The target is the virulence associated protein VapA from Xenorhabdus.

Target sequence: MSAEINESEIKLQIVQAFSTAMKDKLDQNKIDEICKAFVLIESGGFYKASFKISSLIFKTYITVYLSSTDRTFNGKGDALGTPGKGKYWGTCYTSDYGKLLRYTTNYWANTFVATAGILFFDEHNSLLGSFIGSGVSSVVSGCAGEGAWDAIE

Starting binder sequence: NEELLKEIRELQNETQEGFGKYFRKRDKRRRSGSNSEEEVKEEERLAEKTIRLAFKLVILDKKYQELLQSQ

Predicted structure:
Amino acid sequence: MSAEINESEIKLQIVQAFSTAMKDKLDQNKIDEICKAFVLIESGGFYKASFKISSLIFKTYITVYLSSTDRTFNGKGDALGTPGKGKYWGTCYTSDYGKLLRYTTNYWANTFVATAGILFFDEHNSLLGSFIGSGVSSVVSGCAGEGAWDAIE
Amino acid sequence: NEELLKEIRELQNETQEGFGKYFRKRDKRRRSGSNSEEEVKEEERLAEKTIRLAFKLVILDKKYQELLQSQ
């Protein structure tokens, strides 16, 4: 019987990790705004999702797949982490699905073995959506990068 | 085991601090345009330390999961 990491614990880990990562990079007001939006975003829409990460220590490639809508996000960016691959299953949250698909340009992601979180941002660093999940991985990483959802039109 | 979970949490915090320090130093160096060997070596040293913490975390988590199974 594996311990199941509940979503509330993953959310707390993500908030703490993001706040730590952005300390001295963003105004505290902006960090608080993003963390508040992250906590509240589940009130909108939620989509069953899977997340794959390939870690090359200083570089990561990620894929997030929305199984219910058959849409895929592909991203790459700078990272620091253990090398390897991981796969996570969970939920993608967004208050505006159309904006998530159309306007996402960058992401922040954090993996700690069995848990993972991703924040999706537009070019103005407004939060458009999130992924929260658990999975099977030996990847511990902090990363950020650019990416896009596959074309809508 | 409560003691092992505490070690995992502490190591997780330390690893997160390491990620932050590395990226702050690297971003500052890149923004200034510096190519100082001392700055690059310090970034590499910090990255190596942080990666060692991350590997330890992977090992500790595996140990914790094995203990949960053996209850």

All structures and binding outcomes here are predictions from computer models of the interface, not measurements.

Round 1. What does the mutation F19Q, in the binder's first helix, do to the starting design?

Result: The mutant is predicted to bind more tightly and becomes the running best. F19 lay against the target's L80, V140, S141 and G142. Glutamine keeps only L80, but adds a hydrogen bond to its backbone. Elsewhere, binder R24 gains contact with target K25 and binder I51 with target F58, while binder Q16 loses its hydrogen bond to target N110. The likely lesson is that an available backbone group on a target strand can make a polar side chain more useful than a large hydrophobic one.

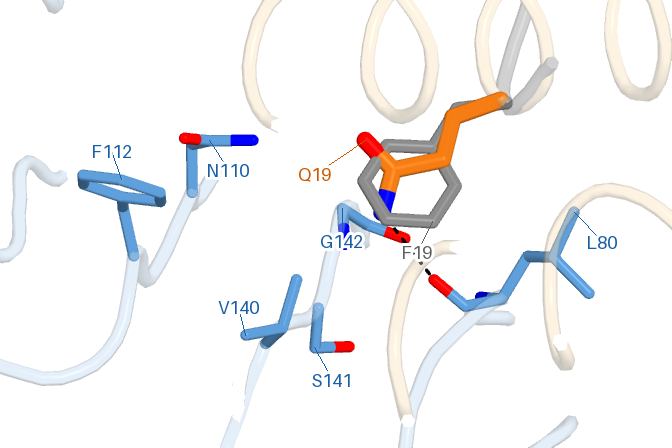
F19Q near target L80, V140, S141 and G142, with the old side chain in gray, the new one in orange and target residues in blue. The close-ups each come from a single predicted structure, whose polar contacts are dashed; some don't hold up in repeat predictions, and the text doesn't count them.

Round 2. How does the running best fare with R26K+A54N?

Result: Predicted binding is much weaker, and the model finds no reliable placement for the binder. R26, in the first helix, formed a salt bridge with target D78, and A54, in the second, sat against target V140. Lysine keeps the charge but lacks arginine's broad hydrogen-bonding tip, while asparagine brings bulk and polarity to a hydrophobic contact. Either could be responsible, and neither is kept.

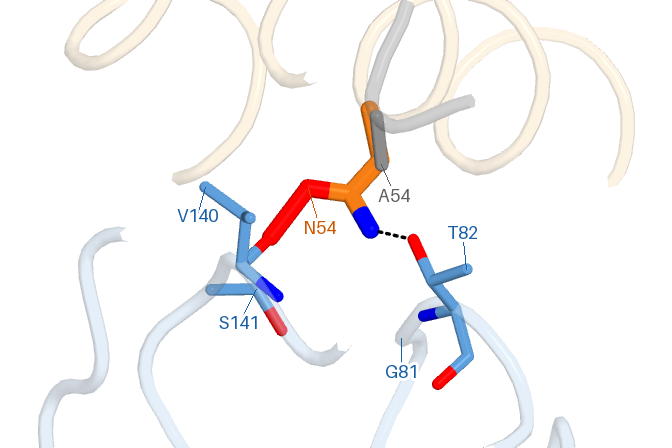
A54N with target G81, T82, V140 and S141.

Round 3. What happens with F55N, in the second helix?

Result: This variant is predicted to bind far more weakly and is set aside. F55 rested on T82 and P83 in a target loop, and without it the binder has no dependable docked position. Aromatic rings pack well against proline, and a small polar amide probably cannot replace that surface.

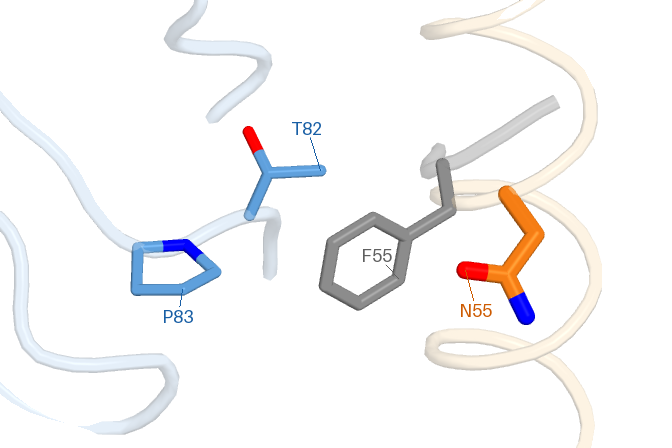
F55N, overlaid on the earlier design's pose, with target T82 and P83.

Round 4. What comes of Q16N, in the first helix?

Result: The design is predicted to bind more tightly, so Q16N joins F19Q in the running best. Binder Q16 touched A17 on a target helix. Asparagine keeps that contact and also meets target T20. It carries the same amide on a chain one carbon shorter, which may fit more neatly between the two helices.

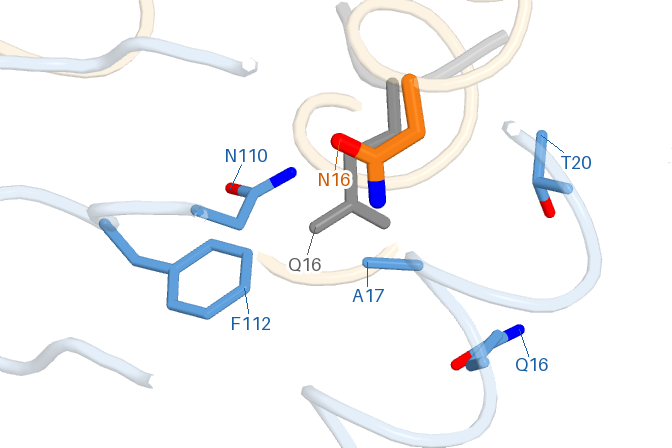
Binder Q16N with target Q16, A17, T20, N110 and F112.

Round 5. What is the effect of Q12E+Q19H?

Result: The pair is predicted to bind much more weakly, with no trustworthy model of the complex, and is dropped. Binder Q12 lay against target F112, where glutamate would put a negative charge beside an aromatic ring. Binder Q19 hydrogen-bonded to the backbone of target L80, and histidine's rigid ring may not reproduce that geometry. This round cannot separate the two effects.

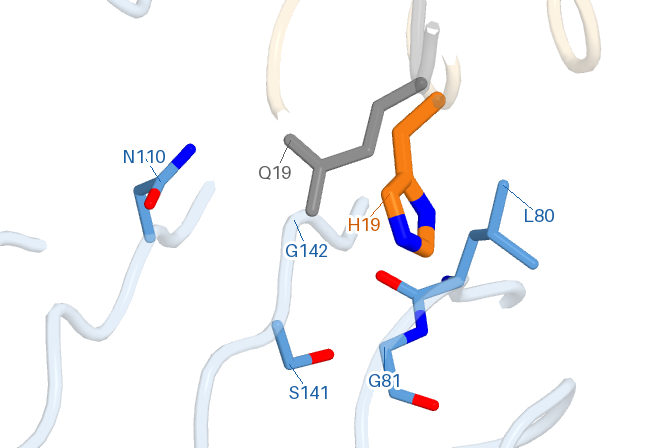
Q19H, overlaid on the earlier design's pose, with target L80, G81, N110, S141 and G142.

Round 6. How does K41E+F55E, both in the second helix, compare with the running best?

Result: It is predicted to bind far more weakly, so neither mutation carries forward. The binder's placement becomes uncertain. K41 had no consistent contact with the target, whereas F55 covered target T82 and P83. Losing the ring is the likelier cause, given round 3, though the charge reversal at 41 may contribute.

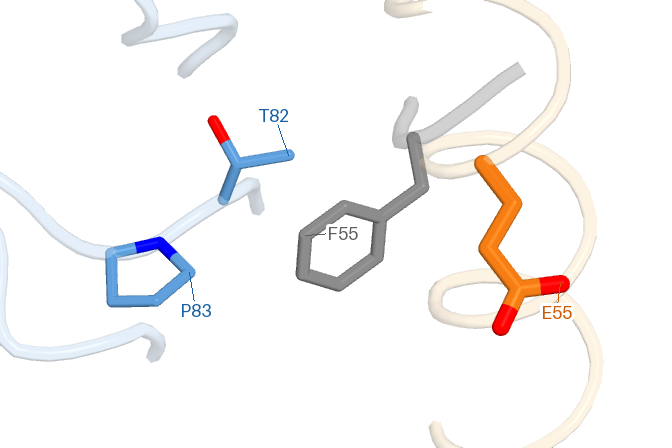
F55E, overlaid on the earlier design's pose, with target T82 and P83.

Round 7. What does A54V do by itself?

Result: Much weaker binding is predicted, and the running best stands. A54 fitted against target G81 and V140, and the valine variant cannot be docked with confidence. Glycine has no side chain, so a helix can approach it very closely. Valine is hydrophobic like alanine, but its branched side chain probably needs more room than this spot offers.

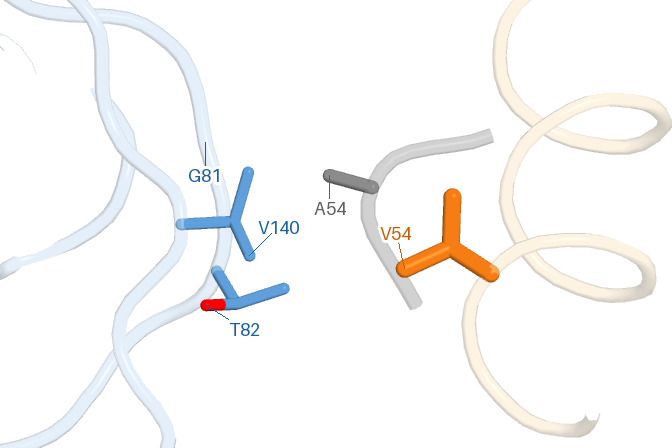
A54V, overlaid on the earlier design's pose, with target G81, T82 and V140.

Round 8. What follows from E17A+R30K, both in the first helix?

Result: This design is predicted to bind far more weakly and is not retained. Binder E17 leaned on target T20, and binder R30 only grazed target D78. Alanine would give up most of the reach toward T20, while lysine preserves the charge at 30. No reliable complex emerges, and these modest contacts do not readily explain so large a loss.

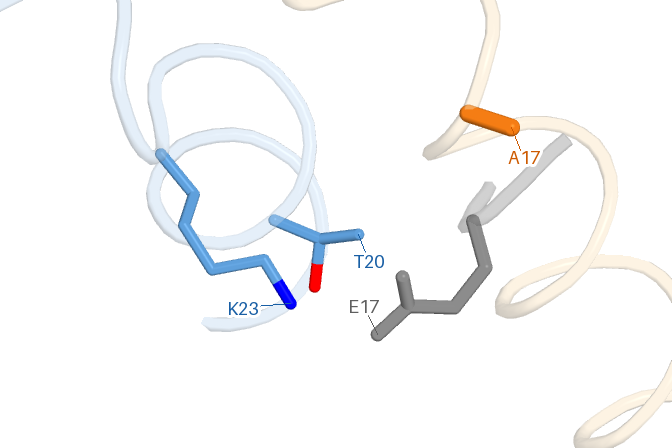
Binder E17A, overlaid on the earlier design's pose, with target T20 and K23.

Round 9. Where does T15V+N16Q leave the design?

Result: It is predicted to bind more weakly, so the binder keeps T15 and N16. Threonine and valine at 15 both just brush target V140. Returning to glutamine at 16 retains target A17 but loses T20. That mirrors round 4 and points toward position 16, although an effect of T15V cannot be excluded.

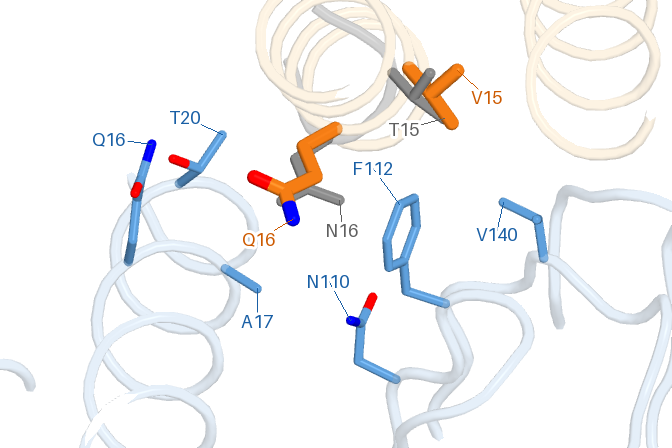
Binder T15V+N16Q with target Q16, A17, T20, N110, F112 and V140.

Round 10. What about A47S, in the second helix?

Result: The mutant is predicted to bind much more weakly and is discarded. A47 pressed against target F58, and with serine there the model settles on no convincing arrangement. The added hydroxyl may be costly to bury against a hydrophobic ring, and serine also favors helices less than alanine does.

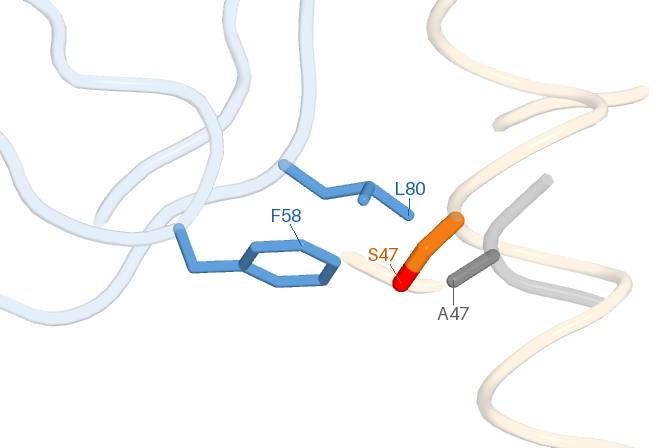
A47S, overlaid on the earlier design's pose, with target F58 and L80.

Round 11. What does F23L, in the first helix, change?

Result: Weaker binding is predicted, and F23 stays. The phenylalanine spanned target D78, A79 and L80, whereas leucine reaches only D78 and A79. Binder D27 also ends up near the like-charged target D78, and binder N16 loses target A17. New contacts from binder A47 to target L80 and binder L57 to target F112 apparently do not compensate. The broad ring seems better suited to covering this strand.

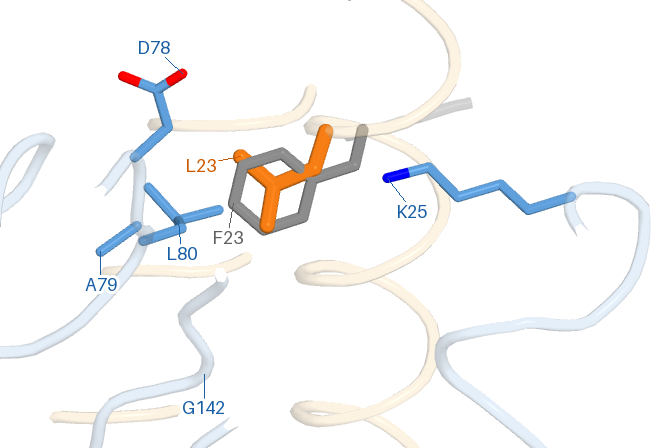
F23L with target K25, D78, A79, L80 and G142.

Round 12. How does the running best respond to D61E+L67I, both in the second helix?

Result: The pair is predicted to bind more tightly, and both enter the running best. D61 touched V113 in a target loop. Glutamate, one carbon longer, keeps that contact and also hydrogen-bonds to the V113 backbone. Elsewhere, binder N16 gains a hydrogen bond to target N110, and binder L57 and V58 gain contacts with target F112 and T82, respectively. Neither leucine nor isoleucine at 67 consistently touches the target, so D61E is the more plausible source of the gain, but it is not tested alone.

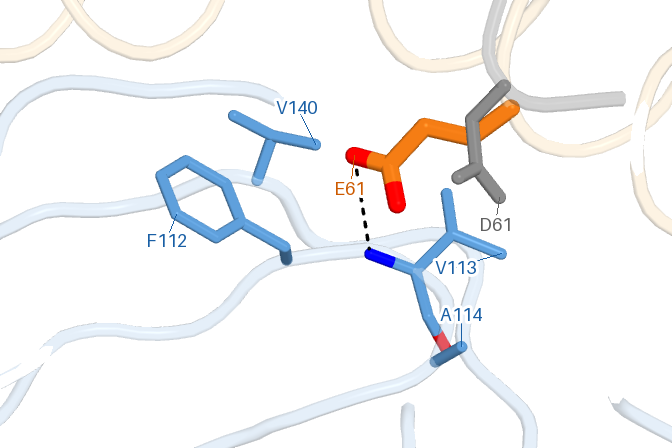
D61E with target F112, V113, A114 and V140.

Round 13. What is the outcome of A54Y?

Result: The design is predicted to bind far more weakly, and alanine remains. Tyrosine puts a large ring where a methyl group met target G81 and V140, and no reliable complex is found. Polar, branched and aromatic replacements have now all accompanied large losses, asparagine as part of a pair. Lack of space is the simplest shared explanation.

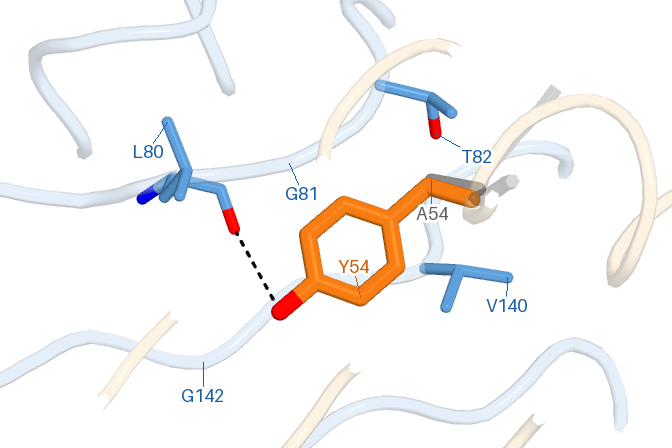
A54Y with target L80, G81, T82, V140 and G142.

Round 14. What does K62R, in the second helix, do?

Result: With arginine, the binder is predicted to bind more weakly, so lysine is kept. K62 lay along target V113 and hydrogen-bonded to target S138. R62 loses both interactions and merely skims S138. Since the charge is unchanged, lysine's length and compact tip are probably what suit this site.

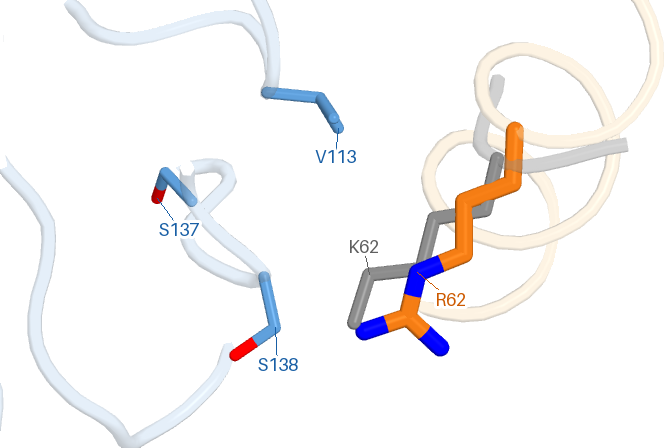
K62R with target V113, S137 and S138.

Round 15. How does E17A+F23L perform?

Result: Predicted binding is far weaker, and the running best is unchanged. The mutations shrink the side chains that met target T20 and the D78 to L80 strand, leaving the binder's position unresolved. F23L alone cost less in round 11, though on an earlier design. E17A has now appeared in both this large loss and that of round 8, which suggests that E17 matters without isolating its role.

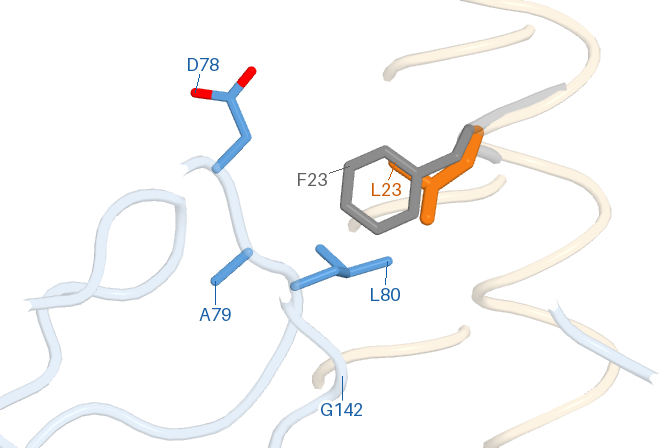
F23L, overlaid on the earlier design's pose, with target D78, A79, L80 and G142.

Round 16. What happens with Q19I?

Result: This mutant is predicted to bind more weakly and is not carried forward. Isoleucine touches target L80 and G142, but its side chain cannot hydrogen-bond to the L80 backbone. Binder F23 also loses L80, and binder E61 loses its bond to the target V113 backbone. Binder N16 and R24 gain contacts with target F112 and D24, and binder R30 forms a salt bridge with target D78. As in round 1, the backbone bond appears to be worth more than extra packing.

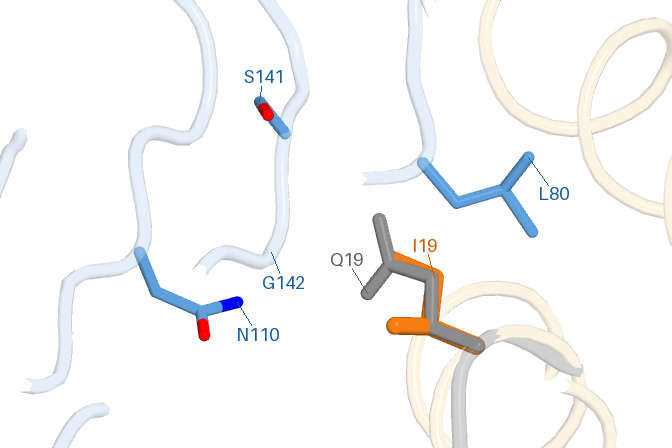
Q19I with target L80, N110, S141 and G142.

Round 17. What happens with Q19R?

Result: Arginine is predicted to make binding much weaker, so Q19 is retained. R19 touches target L80 and G142 and hydrogen-bonds to target N110 instead of the L80 backbone. Although binder R24 gains target D24, binder N16 loses its own bond to N110, Y22 loses target F58, and K62 loses its bond to target S138. The long, charged side chain may take over a neighbor's partner and unsettle the wider interface.

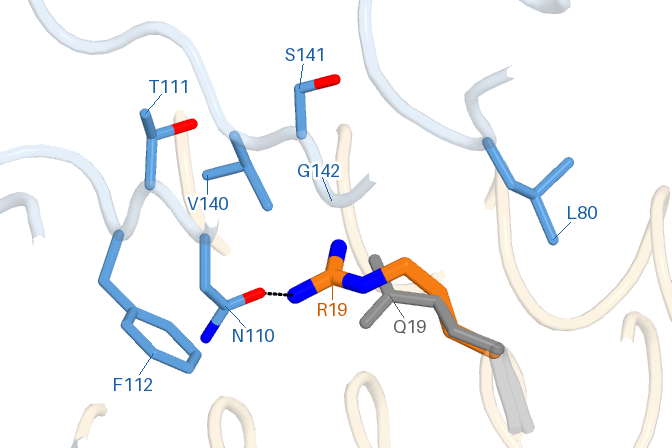
Q19R with target L80, N110, F112, V140, S141 and G142.

Round 18. What is the effect of Y22F+F23L?

Result: The pair is predicted to bind far more weakly, and neither mutation is kept. F22 touches target F58 and L80 as tyrosine did, while L23 again misses L80. Binder R30 gains a salt bridge with target D78 as binder R26 loses its own. Binder N16 loses its bond to target N110, and binder V58 loses target T82. The drop exceeds that of F23L alone, so the tyrosine hydroxyl may matter, but the background differs from round 11 and the contacts show no direct role for it.

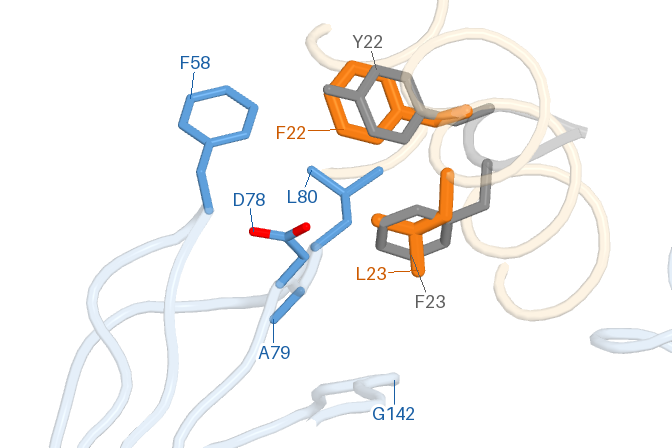
Y22F+F23L with target F58, D78, A79, L80 and G142.

The best design overall comes from round 12 and carries Q16N+F19Q+D61E+L67I. It is predicted to bind much more tightly than the starting design, and its interface is modelled with confidence.

Final binder sequence: NEELLKEIRELQNETNEGQGKYFRKRDKRRRSGSNSEEEVKEEERLAEKTIRLAFKLVILEKKYQEILQSQ

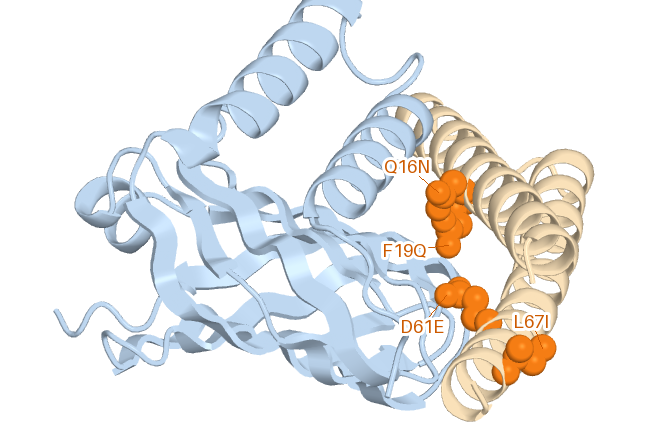
The whole final complex, with the target in pale blue, the binder in pale orange and the side chains that differ from the start as orange spheres.

Against VapA, the predictions favor a hydrophobic core centered on target L80. Binder Y22, F23, T50 and I51 surround that residue, F55 covers target T82 and P83, and L57 and V58 meet target V140. Positions 23 and 55 appear to need their aromatic rings, while 47 and 54 do best with alanine, facing target F58 and the G81 and V140 surface, respectively.

Around this core, the predictions favor polar side chains of the right length: glutamine at 19 for the target L80 backbone, asparagine at 16 near target A17 and N110, lysine at 62 for target S138, and probably glutamate at 61 for the target V113 backbone. The final design also keeps salt bridges from binder R26 to target D78 and from binder D27 to target K25, along with the Q12 and E17 contacts, though none is tested in isolation.

The changes to avoid, on these predictions, are added bulk at 54, a hydroxyl at 47, leucine at 23, polar replacements at 55, and hydrophobic or long charged side chains at 19. Even a swap that preserves charge, such as K62R, can cost predicted binding when the shape no longer fits.